Interviewer: The target is an MmcQ/YjbR family DNA-binding protein from a Chloroflexota bacterium: MAQMTNTKRNIYLDFIEGFDTDSTVSKGSMFGMPCLKVHNKVFAVEFEAGVVFKLADDARRTALELPGAQLWAPFSKTHVKKEWVYLPDVSEEDLGRFSKASIDYVSHLAQSNK

The starting nanobody, numbered sequentially like the target, is: QVQLQESGGGLVQAGGSLRLSCAASGSISSSTGMGWYRQAPGKQRELLASIDYDGNTLYADSVKDRFTISRDNAKNTVYLQINSLKPEDTAVYYCNSLRILGPTSAEHYWGQGTQVTVSS

This is the structural model for those sequences.
Amino acid sequence: MAQMTNTKRNIYLDFIEGFDTDSTVSKGSMFGMPCLKVHNKVFAVEFEAGVVFKLADDARRTALELPGAQLWAPFSKTHVKKEWVYLPDVSEEDLGRFSKASIDYVSHLAQSNK
Amino acid sequence: QVQLQESGGGLVQAGGSLRLSCAASGSISSSTGMGWYRQAPGKQRELLASIDYDGNTLYADSVKDRFTISRDNAKNTVYLQINSLKPEDTAVYYCNSLRILGPTSAEHYWGQGTQVTVSS
């Protein structure tokens, strides 16, 4: 039987905390969950050992094709957050591509004050 | 180590066009996606266009019918074709990318910028 220690770190929490300083990207907390912001708007959230991204329609559809991906429903199964995709098991490559897509989408929204 | 170099800016009359290039070197992968932003004096930096890992594009509403983003993976280069230029398009144009360094870190890379000046 393989035993895992309690010292195993959440890779998504390390990703969020390890994000380099950038004048346009900052770290924060959303309902006690670590998150990343661009132009003071959240684009990524750590949630239940996975990551949530805010994504435009095309990128969101692509992300939803990944195993276990679903629209984020943090409060109620019937009350999903339309533009937010929860990725429970995402590779480093997918973290990179959806982080970049999310940053650009949220930057666009910030420009229109949405 | 990722390095981004913009080129193709310059002085152009209103109604004209330019093609901006963003060449990546070092250990860059266009698979993380690339974005084009601009910053005019006294203004905040704004997104113009991006192209993600899967080829999905995003355009700001202000430019969506005039600008076109594309990529050439063989050259590790992303292009921004900017048409029907107006004096309000005058700005420094930047490209950027995101690089995942490993499970514990990521870096946001910005190029040094290329100036676009549109005369009336």
């Amino acid at each position: 039987m393989a035993q895992m220690t309690n010292t195993k770190r959440n890779i998504y929490l390390d990703f969020i905390e390890g994000f380099d300083t950038d004048s346009t990207v900052s770290k924060g907390s959303m309902f006690g969950m670590p998150c990343l912001k661009v132009h003071n708007k959240v684009f990524a959230v750590e949630f239940e050992a996975g990551v949530v991204f805010k994504l435009a329609d095309d990128a969101r559809r692509t992300a939803l094709e990944l195993p276990g991906a679903q629209l984020w429903a943090p409060f109620s199964k019937t009350h999903v957050k339309k533009e937010w995709v929860y990725l429970p098991d995402v590779s480093e490559e997918d973290l990179g591509r959806f982080s970049k897509a999310s940053i650009d989408y949220v930057s666009h929204l910030a420009q229109s004050n949405k | 180590q990722v390095q981004l170099q913009e080129s193709g800016g310059g002085l152009v009359q209103a109604g004209g066009s330019l093609r901006l290039s963003c060449a990546a070197s070092g250990s860059i992968s266009s698979s993380t996606g690339m974005g084009w932003y601009r910053q005019a004096p006294g203004k905040q930096r704004e997104l113009l266009a991006s192209i993600d890992y899967d080829g999905n594009t995003l355009y700001a509403d202000s430019v969506k019918d005039r600008f076109t983003i594309s990529r050439d993976n063989a050259k590790n280069t992303v292009y921004l074709q900017i048409n029907s230029l107006k004096p309000e398009d005058t700005a420094v144009y930047y490209c950027n990318s995101l690089r995942i360094l490993g499970p514990t870190s990521a870096e946001h890379y910005w190029g040094q910028g290329t100036q676009v000046t549109v005369s009336s």

Designer: All structures and binding effects here are model predictions, not experimental findings.

Interviewer: Take valine in place of Leu58 and serine in place of Ala106 in the nanobody. Leu58 rests against target Asp104 and Tyr105, while Ala106 meets target Phe15 and Phe19 and makes a backbone hydrogen bond with Asp20. How would you classify the predicted effect?

Designer: Strongly affinity-reducing in the model, so the starting design remains our template. No reliable pose emerges. Valine may lack reach, or serine may be too polar for the phenylalanines.

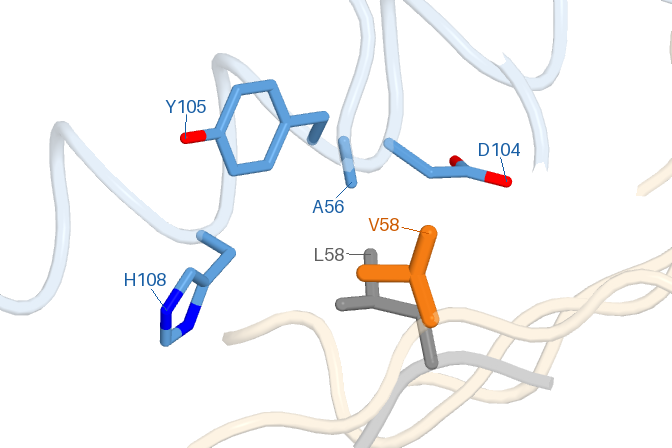
Valine in place of Leu58 near target Asp104 and Tyr105, with the old side chain gray, the new orange and the target blue. The close-ups each come from a single predicted structure, whose polar contacts are dashed; the description keeps to bonds found in a majority of the models.

Interviewer: Would alanine in place of Leu58 and tryptophan in place of Ala106 leave predicted binding unaffected?

Designer: No, it is expected to drop sharply, with no convincing pose. Alanine gives up most of leucine's surface, and tryptophan may overfill its site.

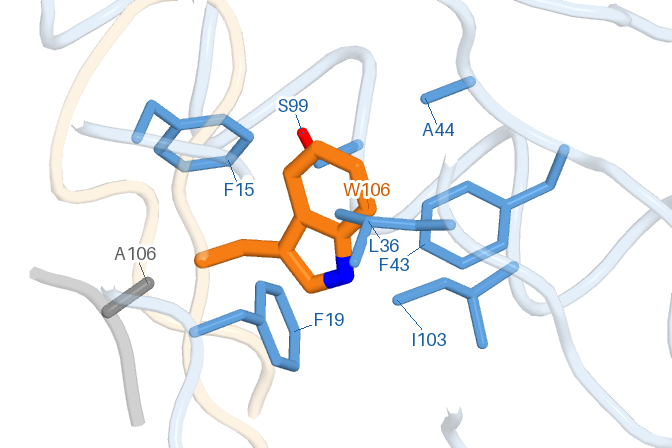
Tryptophan in place of Ala106 near target Phe15 and Phe19.

Interviewer: Try serine in place of Gly33, which grazes target Lys100, and glutamate in place of Leu98, which lies against target Phe19, Ser99 and Lys100. Is this a stronger predicted binder?

Designer: No, the prediction is much weaker, and the arrangement uncertain. Burying a charge beside Phe19 could be costly, even near a lysine.

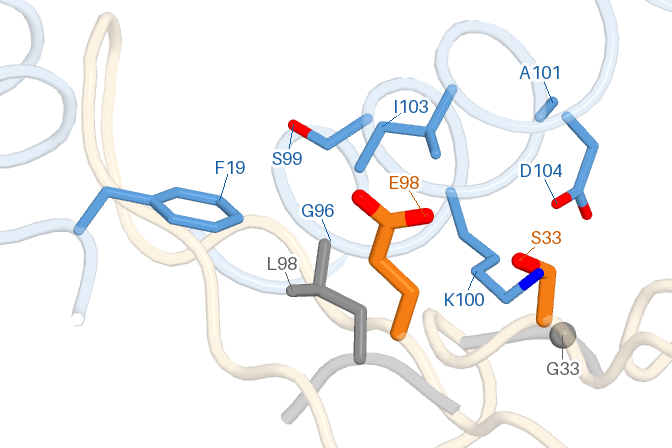
Glutamate in place of Leu98 and serine in place of Gly33 near target Phe19 and Lys100.

Interviewer: Binder Asp54 forms a salt bridge with target Arg97, and Asn56 touches target Asp58 and hydrogen-bonds to Thr62. True or false: asparagine in place of Asp54 with serine in place of Asn56 would outperform the template.

Designer: False, they roughly tie in the model, and the template stays. Asn54 only brushes Thr62, Ser56 still touches Asp58, and binder Ala106 loses target Phe15. The salt bridge and hydrogen bond seem dispensable, perhaps because water competes for them.

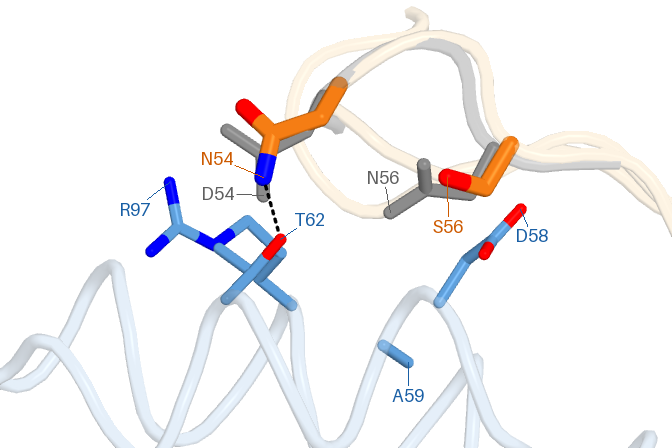
Serine in place of Asn56 and asparagine in place of Asp54 near target Asp58, Thr62 and Arg97.

Interviewer: Classify serine in place of Gly102 with glycine in place of Ser105. The old residues, both in CDR3, skim target Glu92 and Gly18 respectively.

Designer: Strongly affinity-enhancing by prediction, and this mutant becomes the template. Ser102 still skims Glu92, Gly105 lightly touches target Phe15, Gly18 and Phe19, and binder Ala106 loses Phe15. Those contacts don't explain the gain. Moving the flexible glycine may help the loop settle.

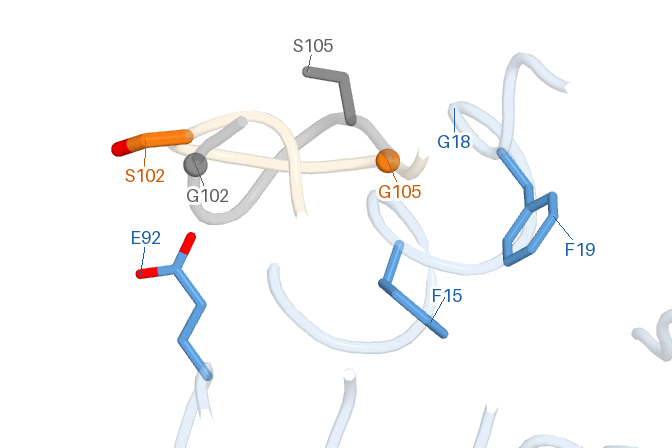
Glycine in place of Ser105 and serine in place of Gly102 near target Phe15, Gly18, Phe19 and Glu92.

Interviewer: Would asparagine in place of Leu58 and tyrosine in place of Asn96 leave predicted binding unaffected? Leu58 adjoins target Asp104 and Tyr105, and Asn96 hydrogen-bonds to target Lys100.

Designer: No, computed binding falls steeply, without a dependable pose. Asparagine is a polar substitute for leucine's greasy surface, and tyrosine may be too long to keep the lysine bond.

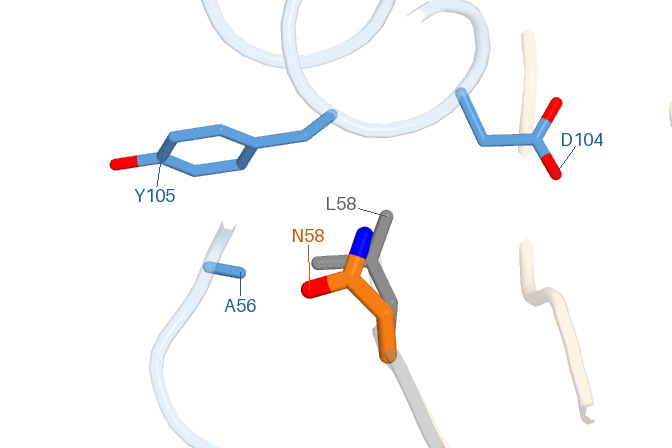
Asparagine in place of Leu58 near target Asp104 and Tyr105.

Interviewer: Consider glutamate in place of Ser50, which hydrogen-bonds to target Asp104, and isoleucine in place of Ser97, which grazes target Lys100. Is that predicted to be stronger?

Designer: No, far weaker, and the model cannot place it confidently. Glutamate probably repels Asp104, though isoleucine's bulk could also matter.

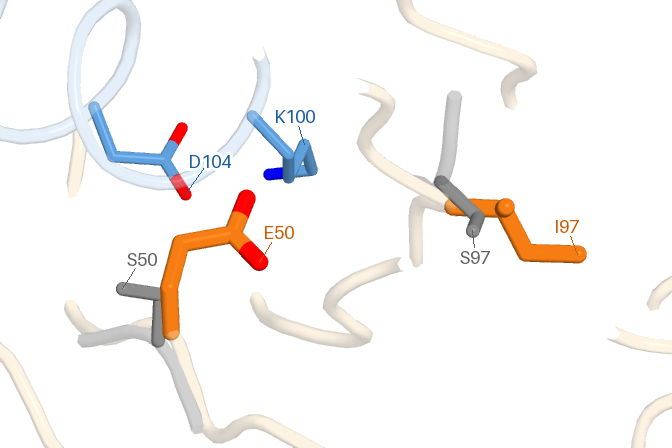
Glutamate in place of Ser50 and isoleucine in place of Ser97 near target Lys100 and Asp104.

Interviewer: Binder Ser31 touches target Glu93, and Ala106 meets target Phe19 and the Asp20 backbone. True or false: alanine in place of Ser31 with serine in place of Ala106 would outperform the template.

Designer: False, it is predicted to underperform badly, with no clear pose. Both mutants carrying Ser106 fare poorly, suggesting a hydroxyl suits Phe19 badly, but neither isolates it.

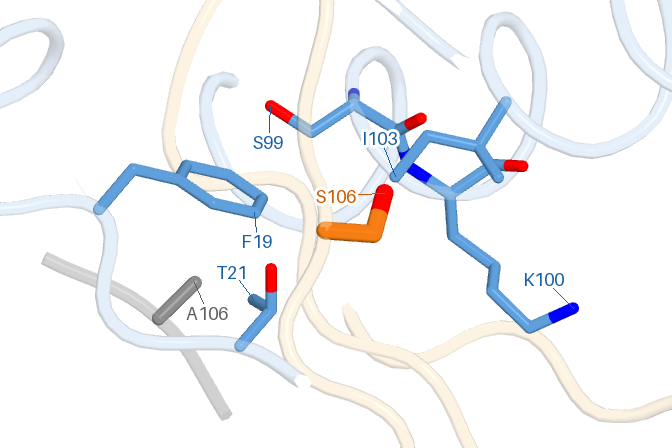
Serine in place of Ala106 near target Phe19 and Ile103.

Interviewer: Classify isoleucine in place of Ser31, beside target Glu93, with serine in place of Gly105, which brushes target Phe15, Gly18 and Phe19.

Designer: Strongly affinity-reducing, the model says. The nanobody shifts: Ile31 finds no lasting partner, and Ser105 grazes target Pro74. Binder Asn56 loses target Thr62, and binder Asp61 loses target His108. Glycine may matter at 105, but isoleucine could share the blame.

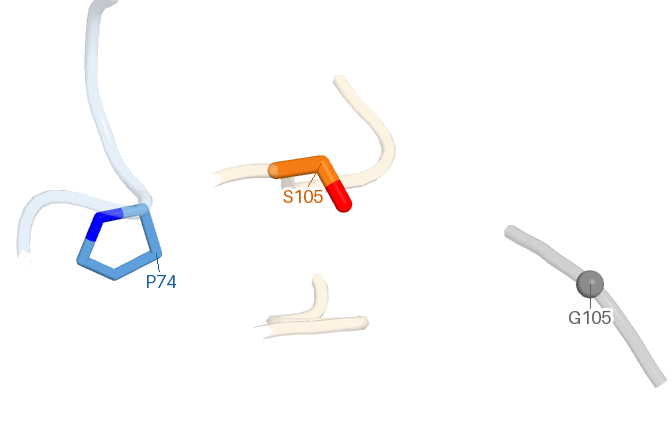
Serine in place of Gly105 near target Pro74.

Interviewer: Would tyrosine in place of Asp54 and histidine in place of Pro103 leave predicted binding unaffected? Asp54 is target Arg97's salt-bridge partner, while Pro103 has no consistent contact.

Designer: No, binding is expected to rise, and this becomes the template. Tyr54 lies against target Thr62, Arg97 and Phe98 and hydrogen-bonds to Asp94, while His103 grazes target Asp14. Binder Tyr53 gains contact with target Arg97 and binder His108 with target Asp22, though binder Asp61 leaves target His108. Tyrosine's ring and hydroxyl plausibly offer more than the charge did, but histidine may contribute.

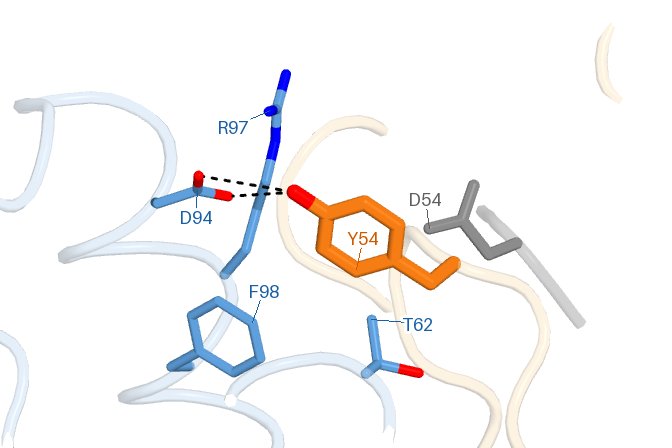
Tyrosine in place of Asp54 near target Thr62, Asp94, Arg97 and Phe98.

Interviewer: Take phenylalanine in place of Tyr59, which skims target His108, and threonine in place of Asn96, the partner of target Lys100. Is the predicted binding stronger?

Designer: No, much weaker in the model, with an unresolved pose. Threonine is polar, but may be too short to reach the lysine.

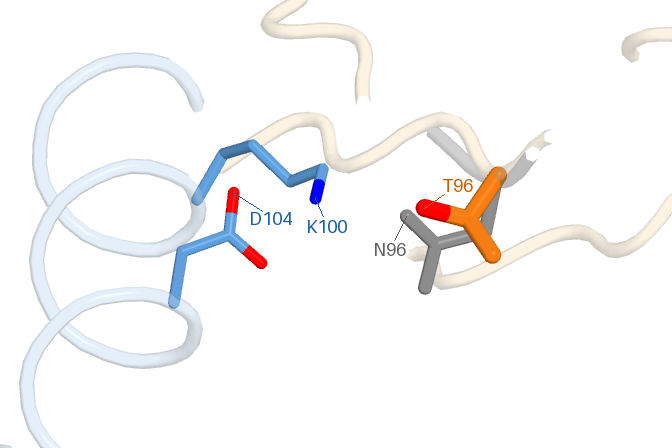
Threonine in place of Asn96 near target Lys100 and Asp104.

Interviewer: True or false: tryptophan in place of Asn96 with alanine in place of Thr104 would outperform the template. Besides that lysine bond, the old pair makes only Thr104's light contacts with target Asp14, Phe15 and Glu92.

Designer: False, it should underperform severely by prediction, and no firm pose appears. Larger and smaller residues at 96 both accompany losses, suggesting asparagine's particular geometry matters.

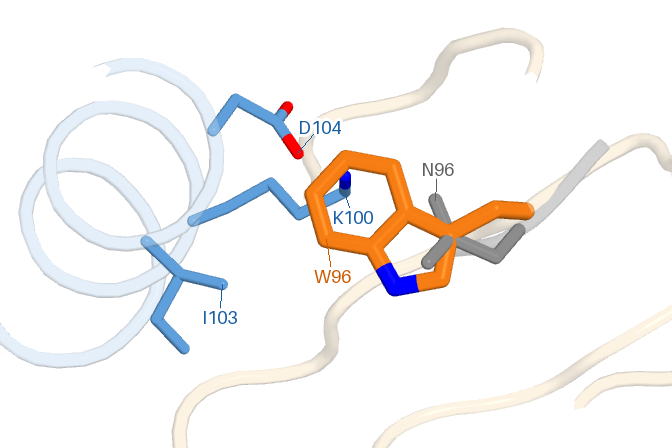
Tryptophan in place of Asn96 near target Lys100, Ile103 and Asp104.

Interviewer: Classify tryptophan in place of Gly33, next to target Lys100, with aspartate in place of Leu98, against target Phe19, Ser99 and Lys100.

Designer: Strongly affinity-reducing as modelled, with no trustworthy arrangement. Tryptophan may not fit where glycine sits, and aspartate again brings charge to a largely nonpolar contact.

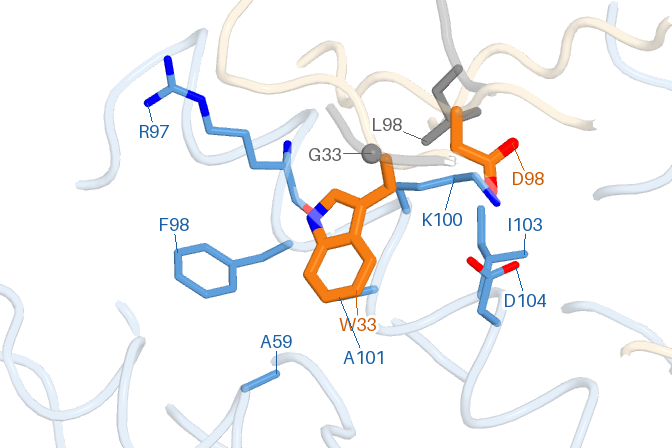
Aspartate in place of Leu98 and tryptophan in place of Gly33 near target Lys100 and Ile103.

Interviewer: Would asparagine in place of Thr32 and arginine in place of Tyr53 leave predicted binding unaffected? Both old residues touch target Arg97, and Thr32 also meets Gly96.

Designer: No, the model expects a large drop and settles on no pose. Arginine may repel Arg97, where tyrosine offers a neutral ring.

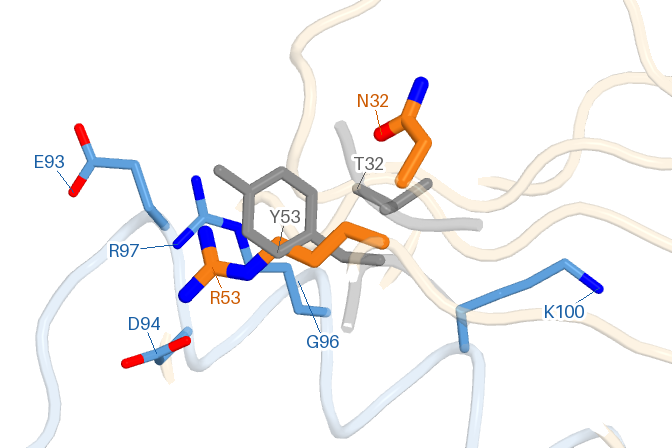
Asparagine in place of Thr32 and arginine in place of Tyr53 near target Gly96 and Arg97.

Interviewer: Try histidine in place of Tyr54, which contacts target Thr62, Asp94, Arg97 and Phe98, and tyrosine in place of Ser102, which skims target Glu92. Is it a stronger predicted binder?

Designer: No, far weaker as computed, and its placement is unclear. Histidine may not reach Asp94, yet earlier templates manage with aspartate at 54, so crowding by Tyr102 is also plausible.

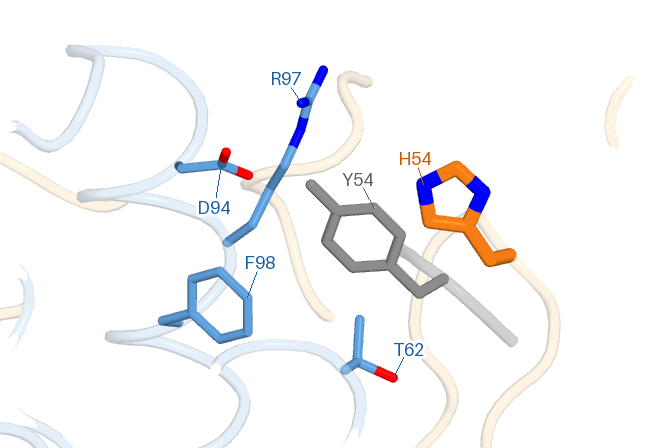
Histidine in place of Tyr54 near target Thr62, Asp94, Arg97 and Phe98.

Interviewer: True or false: alanine in place of Leu98, against target Phe19, Ser99 and Lys100, with tyrosine in place of Leu101, grazing target Glu92, would outperform the template.

Designer: False, it is predicted to fall far short, without a credible pose. Alanine adds no charge, so losing leucine's nonpolar bulk may be the common problem at 98, although tyrosine could also clash.

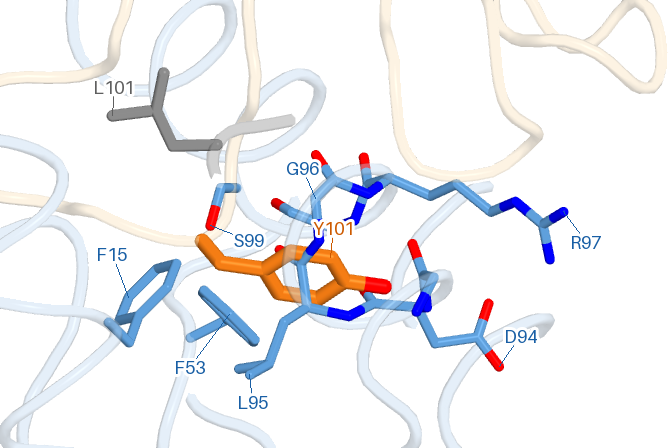
Tyrosine in place of Leu101 near target Phe15, Glu93 and Leu95.

Interviewer: Which design comes out best overall?

Designer: The one carrying Tyr54, Ser102, His103 and Gly105. It has a confidently modelled interface and is predicted to bind far better than the start: QVQLQESGGGLVQAGGSLRLSCAASGSISSSTGMGWYRQAPGKQRELLASIDYYGNTLYADSVKDRFTISRDNAKNTVYLQINSLKPEDTAVYYCNSLRILSHTGAEHYWGQGTQVTVSS

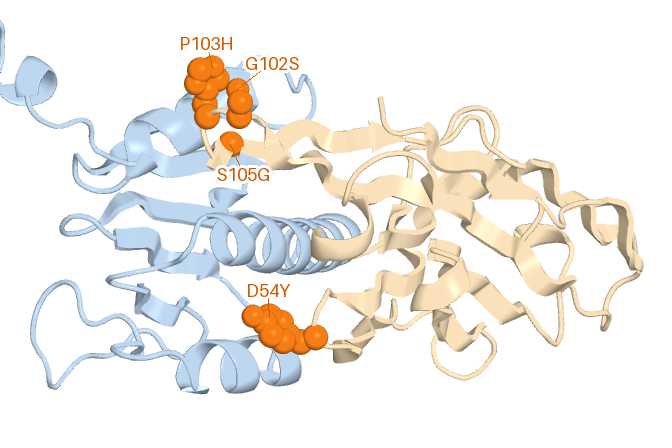
The final complex, with the target pale blue, the binder pale orange and the changed side chains as orange spheres.

Interviewer: What does this target want from a binder?

Designer: Mainly a close fit along its helix from Gly96 to Gln111 and against Phe19. The predictions favor binder leucines at 58 and 98 and a small alanine at 106 for packing. They favor Asn96 for target Lys100, Tyr53 and Tyr54 around target Arg97, and a CDR3 combining Ser102 with Gly105. Binder Tyr37, Leu47 and Ser50 surround target Asp104, and binder His108 hydrogen-bonds to target Asp22 and Thr24.

They disfavor shrinking those leucines or making them polar, adding bulk at binder positions 33, 96 or 106, and placing like charges beside target Asp104 or Arg97. Every replacement comes paired with another, so each preference remains an inference.